Trying mutations in a minibinder against a putative pre-16S rRNA nuclease

The target, a putative pre-16S rRNA nuclease from a Sphingomonadales bacterium (possibly one domain of it): MPRFIALDYGRKRCGIAHSDADGRIALGLDTVETTALMKYLDAYPAWNEVQALILGLPLQANQMPSENAERTLAFGRKLAAKRPQIPIYLMDERFTSVMAHQSLLESGASRNIRRDKGVVDQIAAVILLQDFLEMHHHDRTERLPILAL

The starting 83-residue minibinder: DEDFEGLSFSEVLKFYKKLLKALESGGFSDEEVKKQLKFHERVFDIFKKFADDDDDEELAILLKKFLKHLQKLMEFFEEMMKQ

Here is the predicted structure of the unmutated complex.
């Protein structure tokens, strides 16, 4: 029964993915305004099935936290305080396409993708979650950082 | 992208029919089924637009990774429909 939720936390919008009830496949769930994210999560109906949360960190190439990484961690601490029984894993987004799409969305690039920003955000969250599920299936999540306290 | 250019309307329809059956069989609500169909329809629209204009390298990387995920998703649904 290990369900997982992944968040692609952004300055204006957050992409959200969740798994099936057995943690086998990642599914796009929604995209919400960042200011509405906690309210959205409070309304999620299946928390009793959730074993862990995954929070993507947009670290810079020098491994220093970006400004968005600091906002992401601050949100993560609020979430951990509200749901202390559920660990929050941190995943480095530098090795996924997620970092690239964030830059595109922030710059207001191509008109063709602006109307689909929410879909791109969900795609990123799905990829993040699926990477986690593969690690989990192979018992390799022990090495992922967990948001402290 | 090879998968994107090879998709016909009937292939897209087959994918959505499989998705619908698997989600209903897997205990997903009607609401979740509708969200997943809408999400993947919009993803397909992005793939079609990208095939016409492929000068966005960041989006190409993201979509290529998602194509790999779509294959896993299809395998998952096929496995569920056997049960």
């Amino acid at each position: 029964m290990p369900r997982f939720i992944a968040l692609d936390y952004g300055r204006k919008r957050c992409g959200i993915a969740h798994s099936d009830a057995d943690g086998r496949i990642a599914l796009g769930l929604d995209t919400v305004e960042t200011t509405a994210l906690m309210k959205y999560l409070d309304a999620y109906p299946a928390w009793n099935e959730v074993q862990a949360l995954i929070l993507g960190l947009p670290l810079q190439a020098n491994q220093m936290p970006s400004e968005n990484a600091e906002r992401t961690l601050a949100f993560g601490r609020k979430l951990a305080a509200k749901r202390p029984q559920i660990p929050i894993y941190l995943m480095d987004e530098r090795f996924t396409s997620v970092m690239a799409h964030q830059s595109l969305l922030e710059s207001g690039a191509s008109r063709n993708i602006r109307r689909d920003k929410g879909v791109v955000d969900q795609i990123a969250a799905v990829i993040l979650l699926q990477d986690f599920l593969e690690m989990h299936h192979h018992d390799r999540t022990e090495r992922l950082p967990i948001l402290a306290l | 992208d090879e998968d994107f250019e090879g998709l016909s309307f009937s292939e897209v329809l087959k994918f959505y029919k499989k998705l619908l059956k698997a989600l209903e069989s897997g205990g997903f609500s009607d609401e979740e089924v509708k969200k997943q169909l809408k999400f993947h329809e919009r993803v397909f629209d992005i793939f079609k637009k990208f095939a016409d204009d492929d000068d966005d390298e960041e989006l190409a990387i993201l979509l290529k990774k998602f194509l790999k995920h779509l294959q896993k998703l299809m395998e998952f649904f096929e496995e569920m429909m056997k049960q």

The site combined a target helix, bearing Asp116, Val119, Ile123, Val126, Ile127 and Gln130, with a loop and strand running from Asp20 to Leu29. The binder met it mainly through its second and third helices, with hydrophobic side chains in the middle and salt bridges at the edges. Every structure and binding effect described here was computed, and none was measured. Each trial was compared with the parent, the best design up to that point. Mutated residues always belong to the binder.

Trial 1 changed Phe66 to Val, and predicted binding was much weaker. On the third helix, the phenyl ring had rested against the target's Ile123 and Val126. The variant could not be placed reliably on the target. Valine is hydrophobic too, but was probably too short to reach this patch.

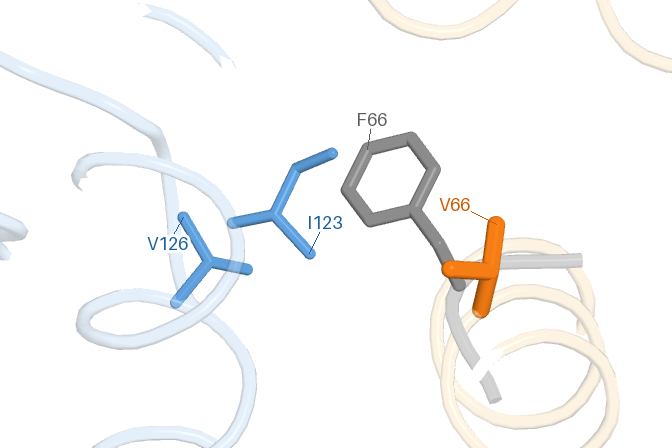
Phe66 to Val beside target Ile123 and Val126, with the old side chain gray, the new one orange and target residues blue. These views use one predicted model apiece and draw its polar contacts as dashes; the text counts only contacts that most of the models share.

Trial 2 combined Leu73 to Ala with Glu79 to Asp, a pair predicted to be severely damaging. Further along the same helix, Leu73 had touched target Ile25, and Glu79 had formed a salt bridge with target Arg24. No dependable complex emerged. Both side chains became shorter, and either loss of reach could have been responsible.

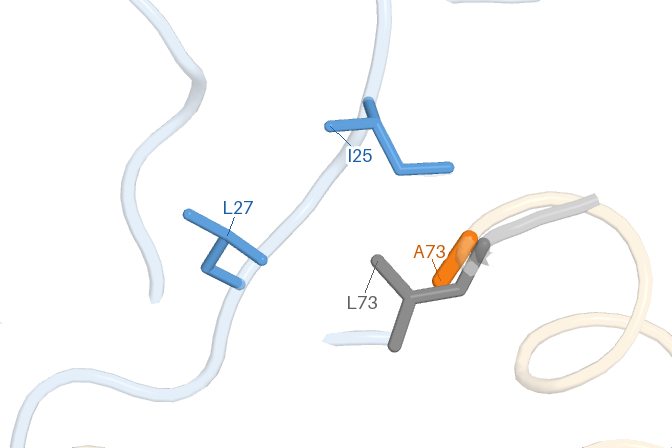
Leu73 to Ala, with target Ile25 and Leu27.

In trial 3, Glu79 to Arg gave weaker predicted binding. The salt bridge to target Arg24 disappeared, and the new arginine found no lasting partner. The likely cost was replacing an attraction with a pairing of positive charges.

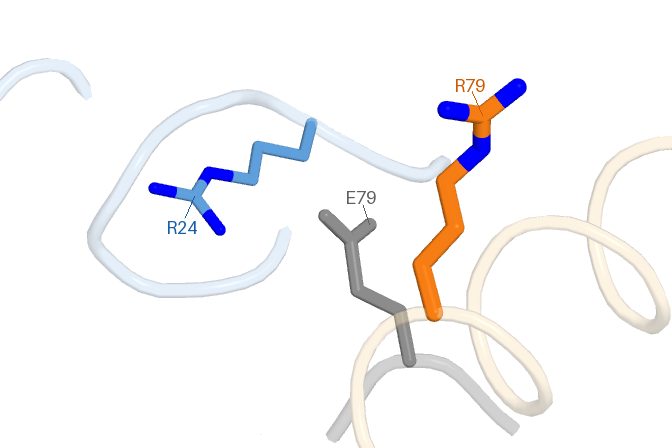
Glu79 to Arg, with target Arg24.

Phe66 to Thr, in trial 4, was predicted to be very damaging. The model offered no trustworthy arrangement to replace the ring's contacts with target Ile123 and Val126. Like valine, threonine is short and branches near the backbone, a shape that favors neither reach nor helix formation.

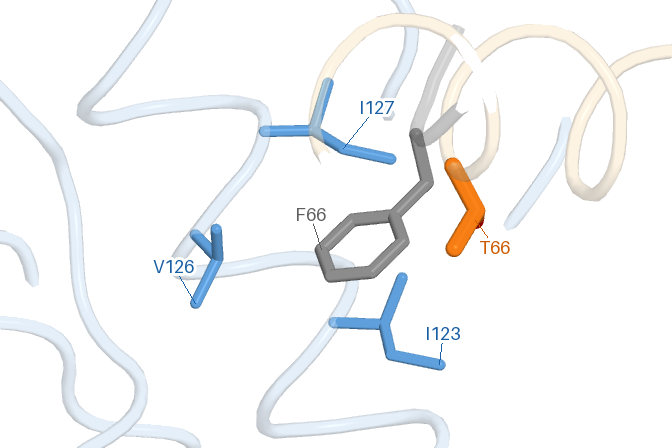
Phe66 to Thr, with target Ile123, Val126 and Ile127.

Trial 5 changed Leu73 to His and weakened predicted binding. Histidine still touched target Ile25 and added a hydrogen bond to the backbone of target Ala26. However, the binder moved, and its Ile46 left target Asp116 and Val119. The new bond apparently did not repay the disturbance elsewhere.

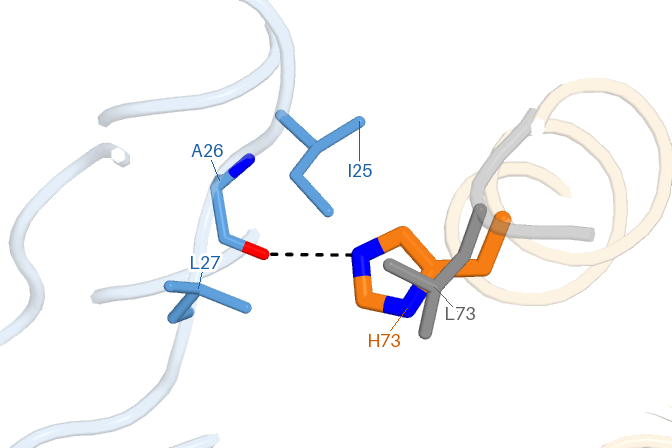
Leu73 to His, with target Ile25, Ala26 and Leu27.

With Leu62 to Gln in trial 6, predicted binding was weaker. This third-helix leucine had lain against the target's Ser97, Ile123, Ala124 and Ile127. Glutamine kept none of those contacts, and the binder settled differently. A polar amide was probably a poor match for this mostly nonpolar surface.

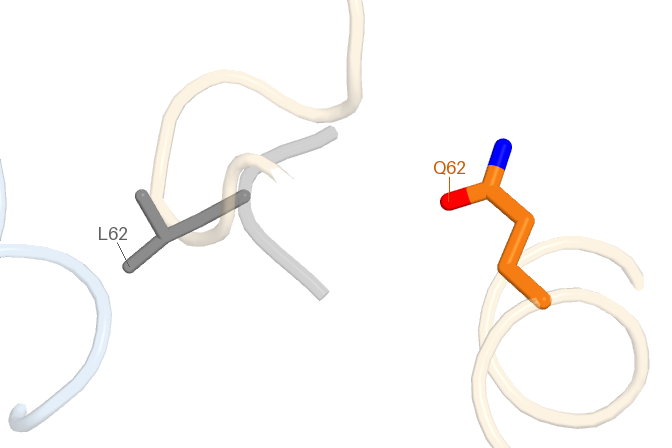
Leu62 to Gln, with the old binder superimposed on the new pose and no target residue near enough to draw.

Trial 7, Leu63 to Asp, was predicted to be damaging. Leu63 had only grazed target Ile123, and aspartate made no persistent contact. Neighboring Leu62 also lost target Ile123 and Ala124, suggesting that position 63 helped support the packing around it.

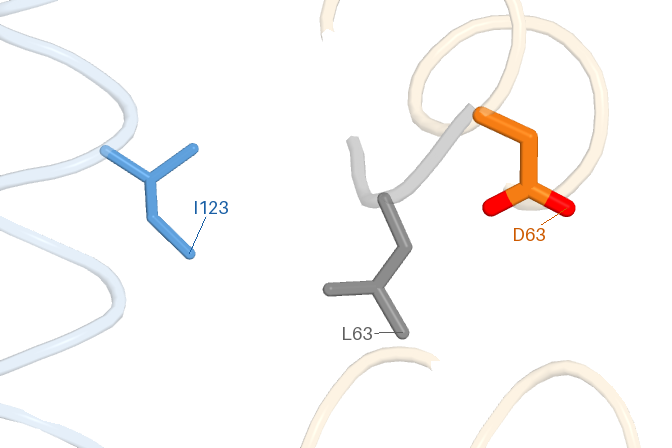
Leu63 to Asp, with target Ile123.

In trial 8, Gln36 to Glu made predicted binding weaker. From the second helix, glutamine had touched target Leu27 and hydrogen-bonded to the backbone of target Gly28. Glutamate preserved the Leu27 contact but lost the bond. It has nearly the same shape but lacks the amide's ability to donate a hydrogen bond, which may explain the difference.

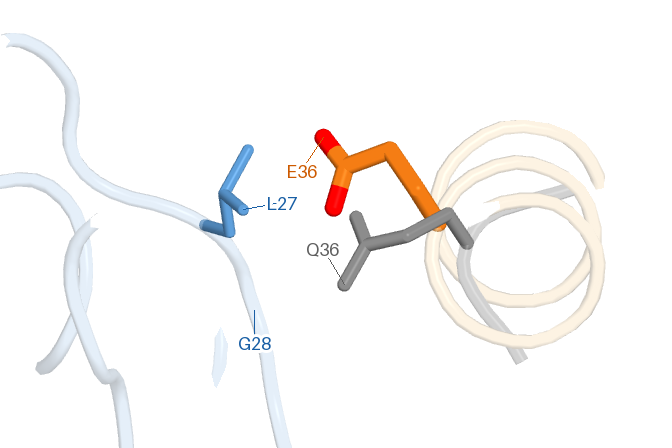
Gln36 to Glu, with target Leu27 and Gly28.

Trial 9 changed Leu63 to Ser, and predicted binding was far weaker. The binder's placement became uncertain. Leucine's glancing contact with target Ile123 does not explain so large an effect. Since both polar replacements fared poorly, the leucine may have helped hold the binder's own helices together.

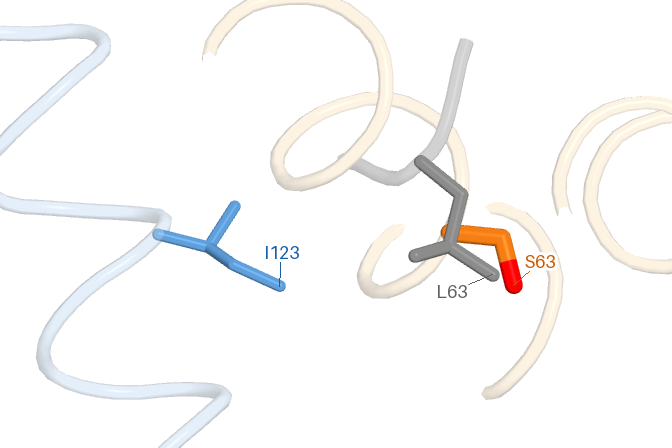
Leu63 to Ser beside target Ile123, with the variant superimposed on the parent's pose.

Leu73 to Tyr, in trial 10, was predicted to be highly damaging. Where leucine had sat against target Ile25, tyrosine yielded no credible complex. Together with the histidine result, this suggested that a rigid, polar ring fitted the space less well than an aliphatic side chain.

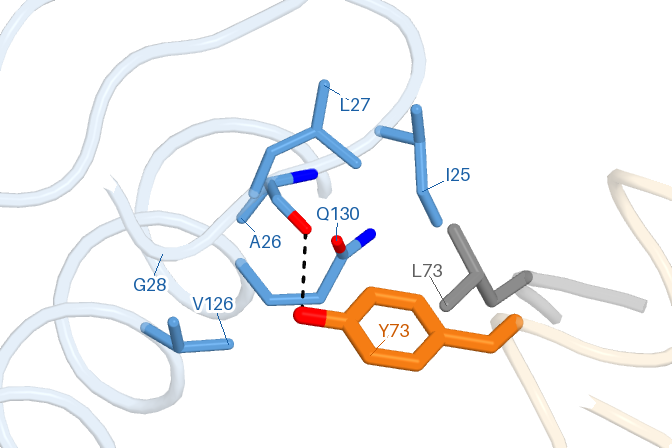
Leu73 to Tyr, with target Ile25 through Gly28, Val126 and Gln130.

Trial 11 changed Arg42 to Leu, and predicted binding was stronger. On the second helix, arginine had formed a salt bridge with target Asp116 and touched target Val119. Leucine gave up the bridge, kept Val119 and gained contact with target Arg115. Removing a positive charge near Arg115 may have helped, while binder Lys49 still paired with Asp116. This variant became the parent.

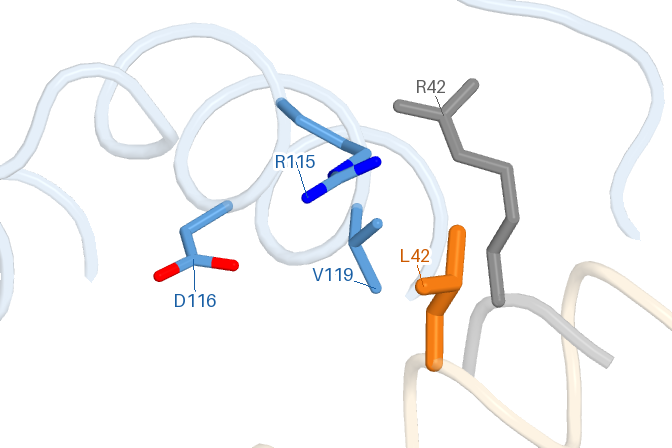
Arg42 to Leu, with target Arg115, Asp116 and Val119.

Trial 12 paired Lys35 to Glu with Asp54 to Asn, giving much weaker predicted binding. Lys35, on the second helix, had brushed the target's Leu29, Asp30 and Tyr40, whereas Asp54 lay in a loop with no regular target partner. The complex could not be modelled with confidence. A negative charge near Asp30 was a plausible cause, but the mutations were not tested separately.

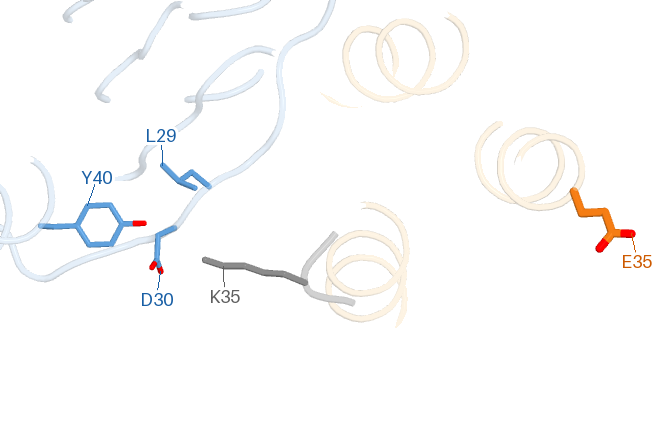
Lys35 to Glu near target Leu29, Asp30 and Tyr40, with the variant overlaid on the parent's pose.

In trial 13, Lys49 to Thr together with Leu59 to His was predicted to be severely damaging. Threonine lost the salt bridge to target Asp116, which Arg42 no longer supplied either. On the third helix, histidine touched target Leu104 where leucine had touched Ala100, and binder Phe66 came away from target Ile123 and Val126. Either mutation could have driven the decline.

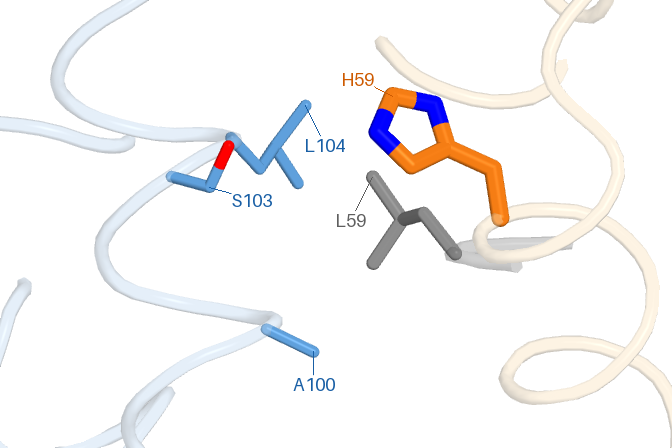
Leu59 to His, with target Ala100, Ser103 and Leu104.

Trial 14 combined Asp53 to Ser with Phe66 to Met and was predicted to be advantageous. Loop position 53 had no stable target contact before or after. Methionine kept target Ile123 and exchanged Val126 for Ile127. Its long, flexible chain may have provided the reach that valine and threonine lacked, although the gain could not be assigned to it alone. Both mutations joined Leu42 in the new parent.

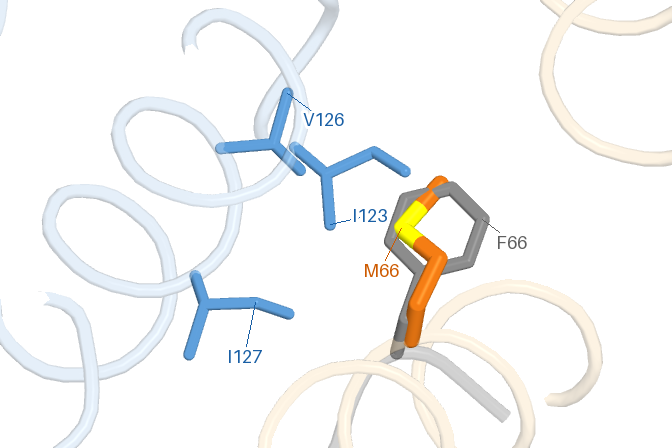
Phe66 to Met, with target Ile123, Val126 and Ile127.

Leu62 to Met and His69 to Pro came together in trial 15, and predicted binding was far weaker. Methionine retained target Ile123 but lost Ala124 and Ile127. Proline still touched target Val126 and Gln130, but lost histidine's contacts with Ile25 and Ala26, including the backbone hydrogen bond, and the binder repositioned. Proline may have distorted the third helix, though its share of the effect was not isolated.

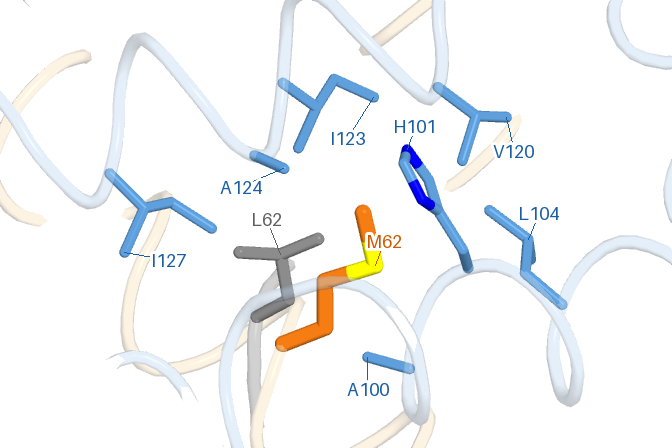
Leu62 to Met, with target residues including Leu104, Ile123, Ala124 and Ile127.

Trial 16 changed His69 to Asn, which strengthened predicted binding. Asparagine gave up the ring's packing against the target's Ile25, Ala26, Val126 and Gln130, but kept the hydrogen bond to the Ala26 backbone and added one to Gln130. Nearby, binder Met66 reached target Val126 and binder Lys65 formed a salt bridge with target Asp131. The compact amide seemed to link the target's strand and helix while leaving its neighbors room. This mutation was retained.

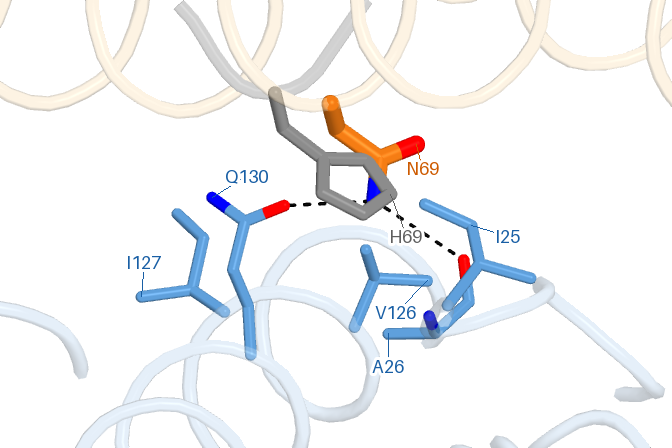
His69 to Asn, with target Ile25, Ala26, Val126, Ile127 and Gln130.

The best design overall carried Arg42 to Leu, Asp53 to Ser, Phe66 to Met and His69 to Asn. Its interface was modelled confidently, and its predicted binding was much stronger than that of the starting design.

Its sequence: DEDFEGLSFSEVLKFYKKLLKALESGGFSDEEVKKQLKFHELVFDIFKKFADSDDDEELAILLKKMLKNLQKLMEFFEEMMKQ

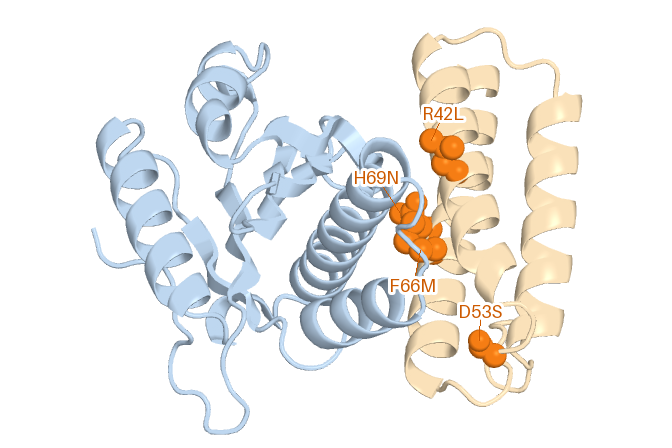
The final complex, with the target pale blue, the binder pale orange and the mutated side chains as orange spheres.

For this target, the predictions favored a hydrophobic center, with binder Phe39, Leu42, Val43, Ile46 and Met66 covering the helix face formed by target Val119, Ile123, Val126 and Ile127. Position 66 suited a long nonpolar side chain, and Leu73 and Phe76 covered target Ile25. Neutral amides at binder positions 36 and 69 suited the backbone of target Gly28 and Ala26. At the edges, the favored design paired binder Lys49 with target Asp116, Lys65 with Asp131, and Glu79 with Arg24.

The predictions argued against short, branched residues at 66, polar replacements for Leu62 or Leu63, polar rings at 73, glutamate at 36 and a positive charge at 79. Proline at 69, glutamate at 35 and removal of Lys49 also warranted caution, although each was tried only alongside another mutation.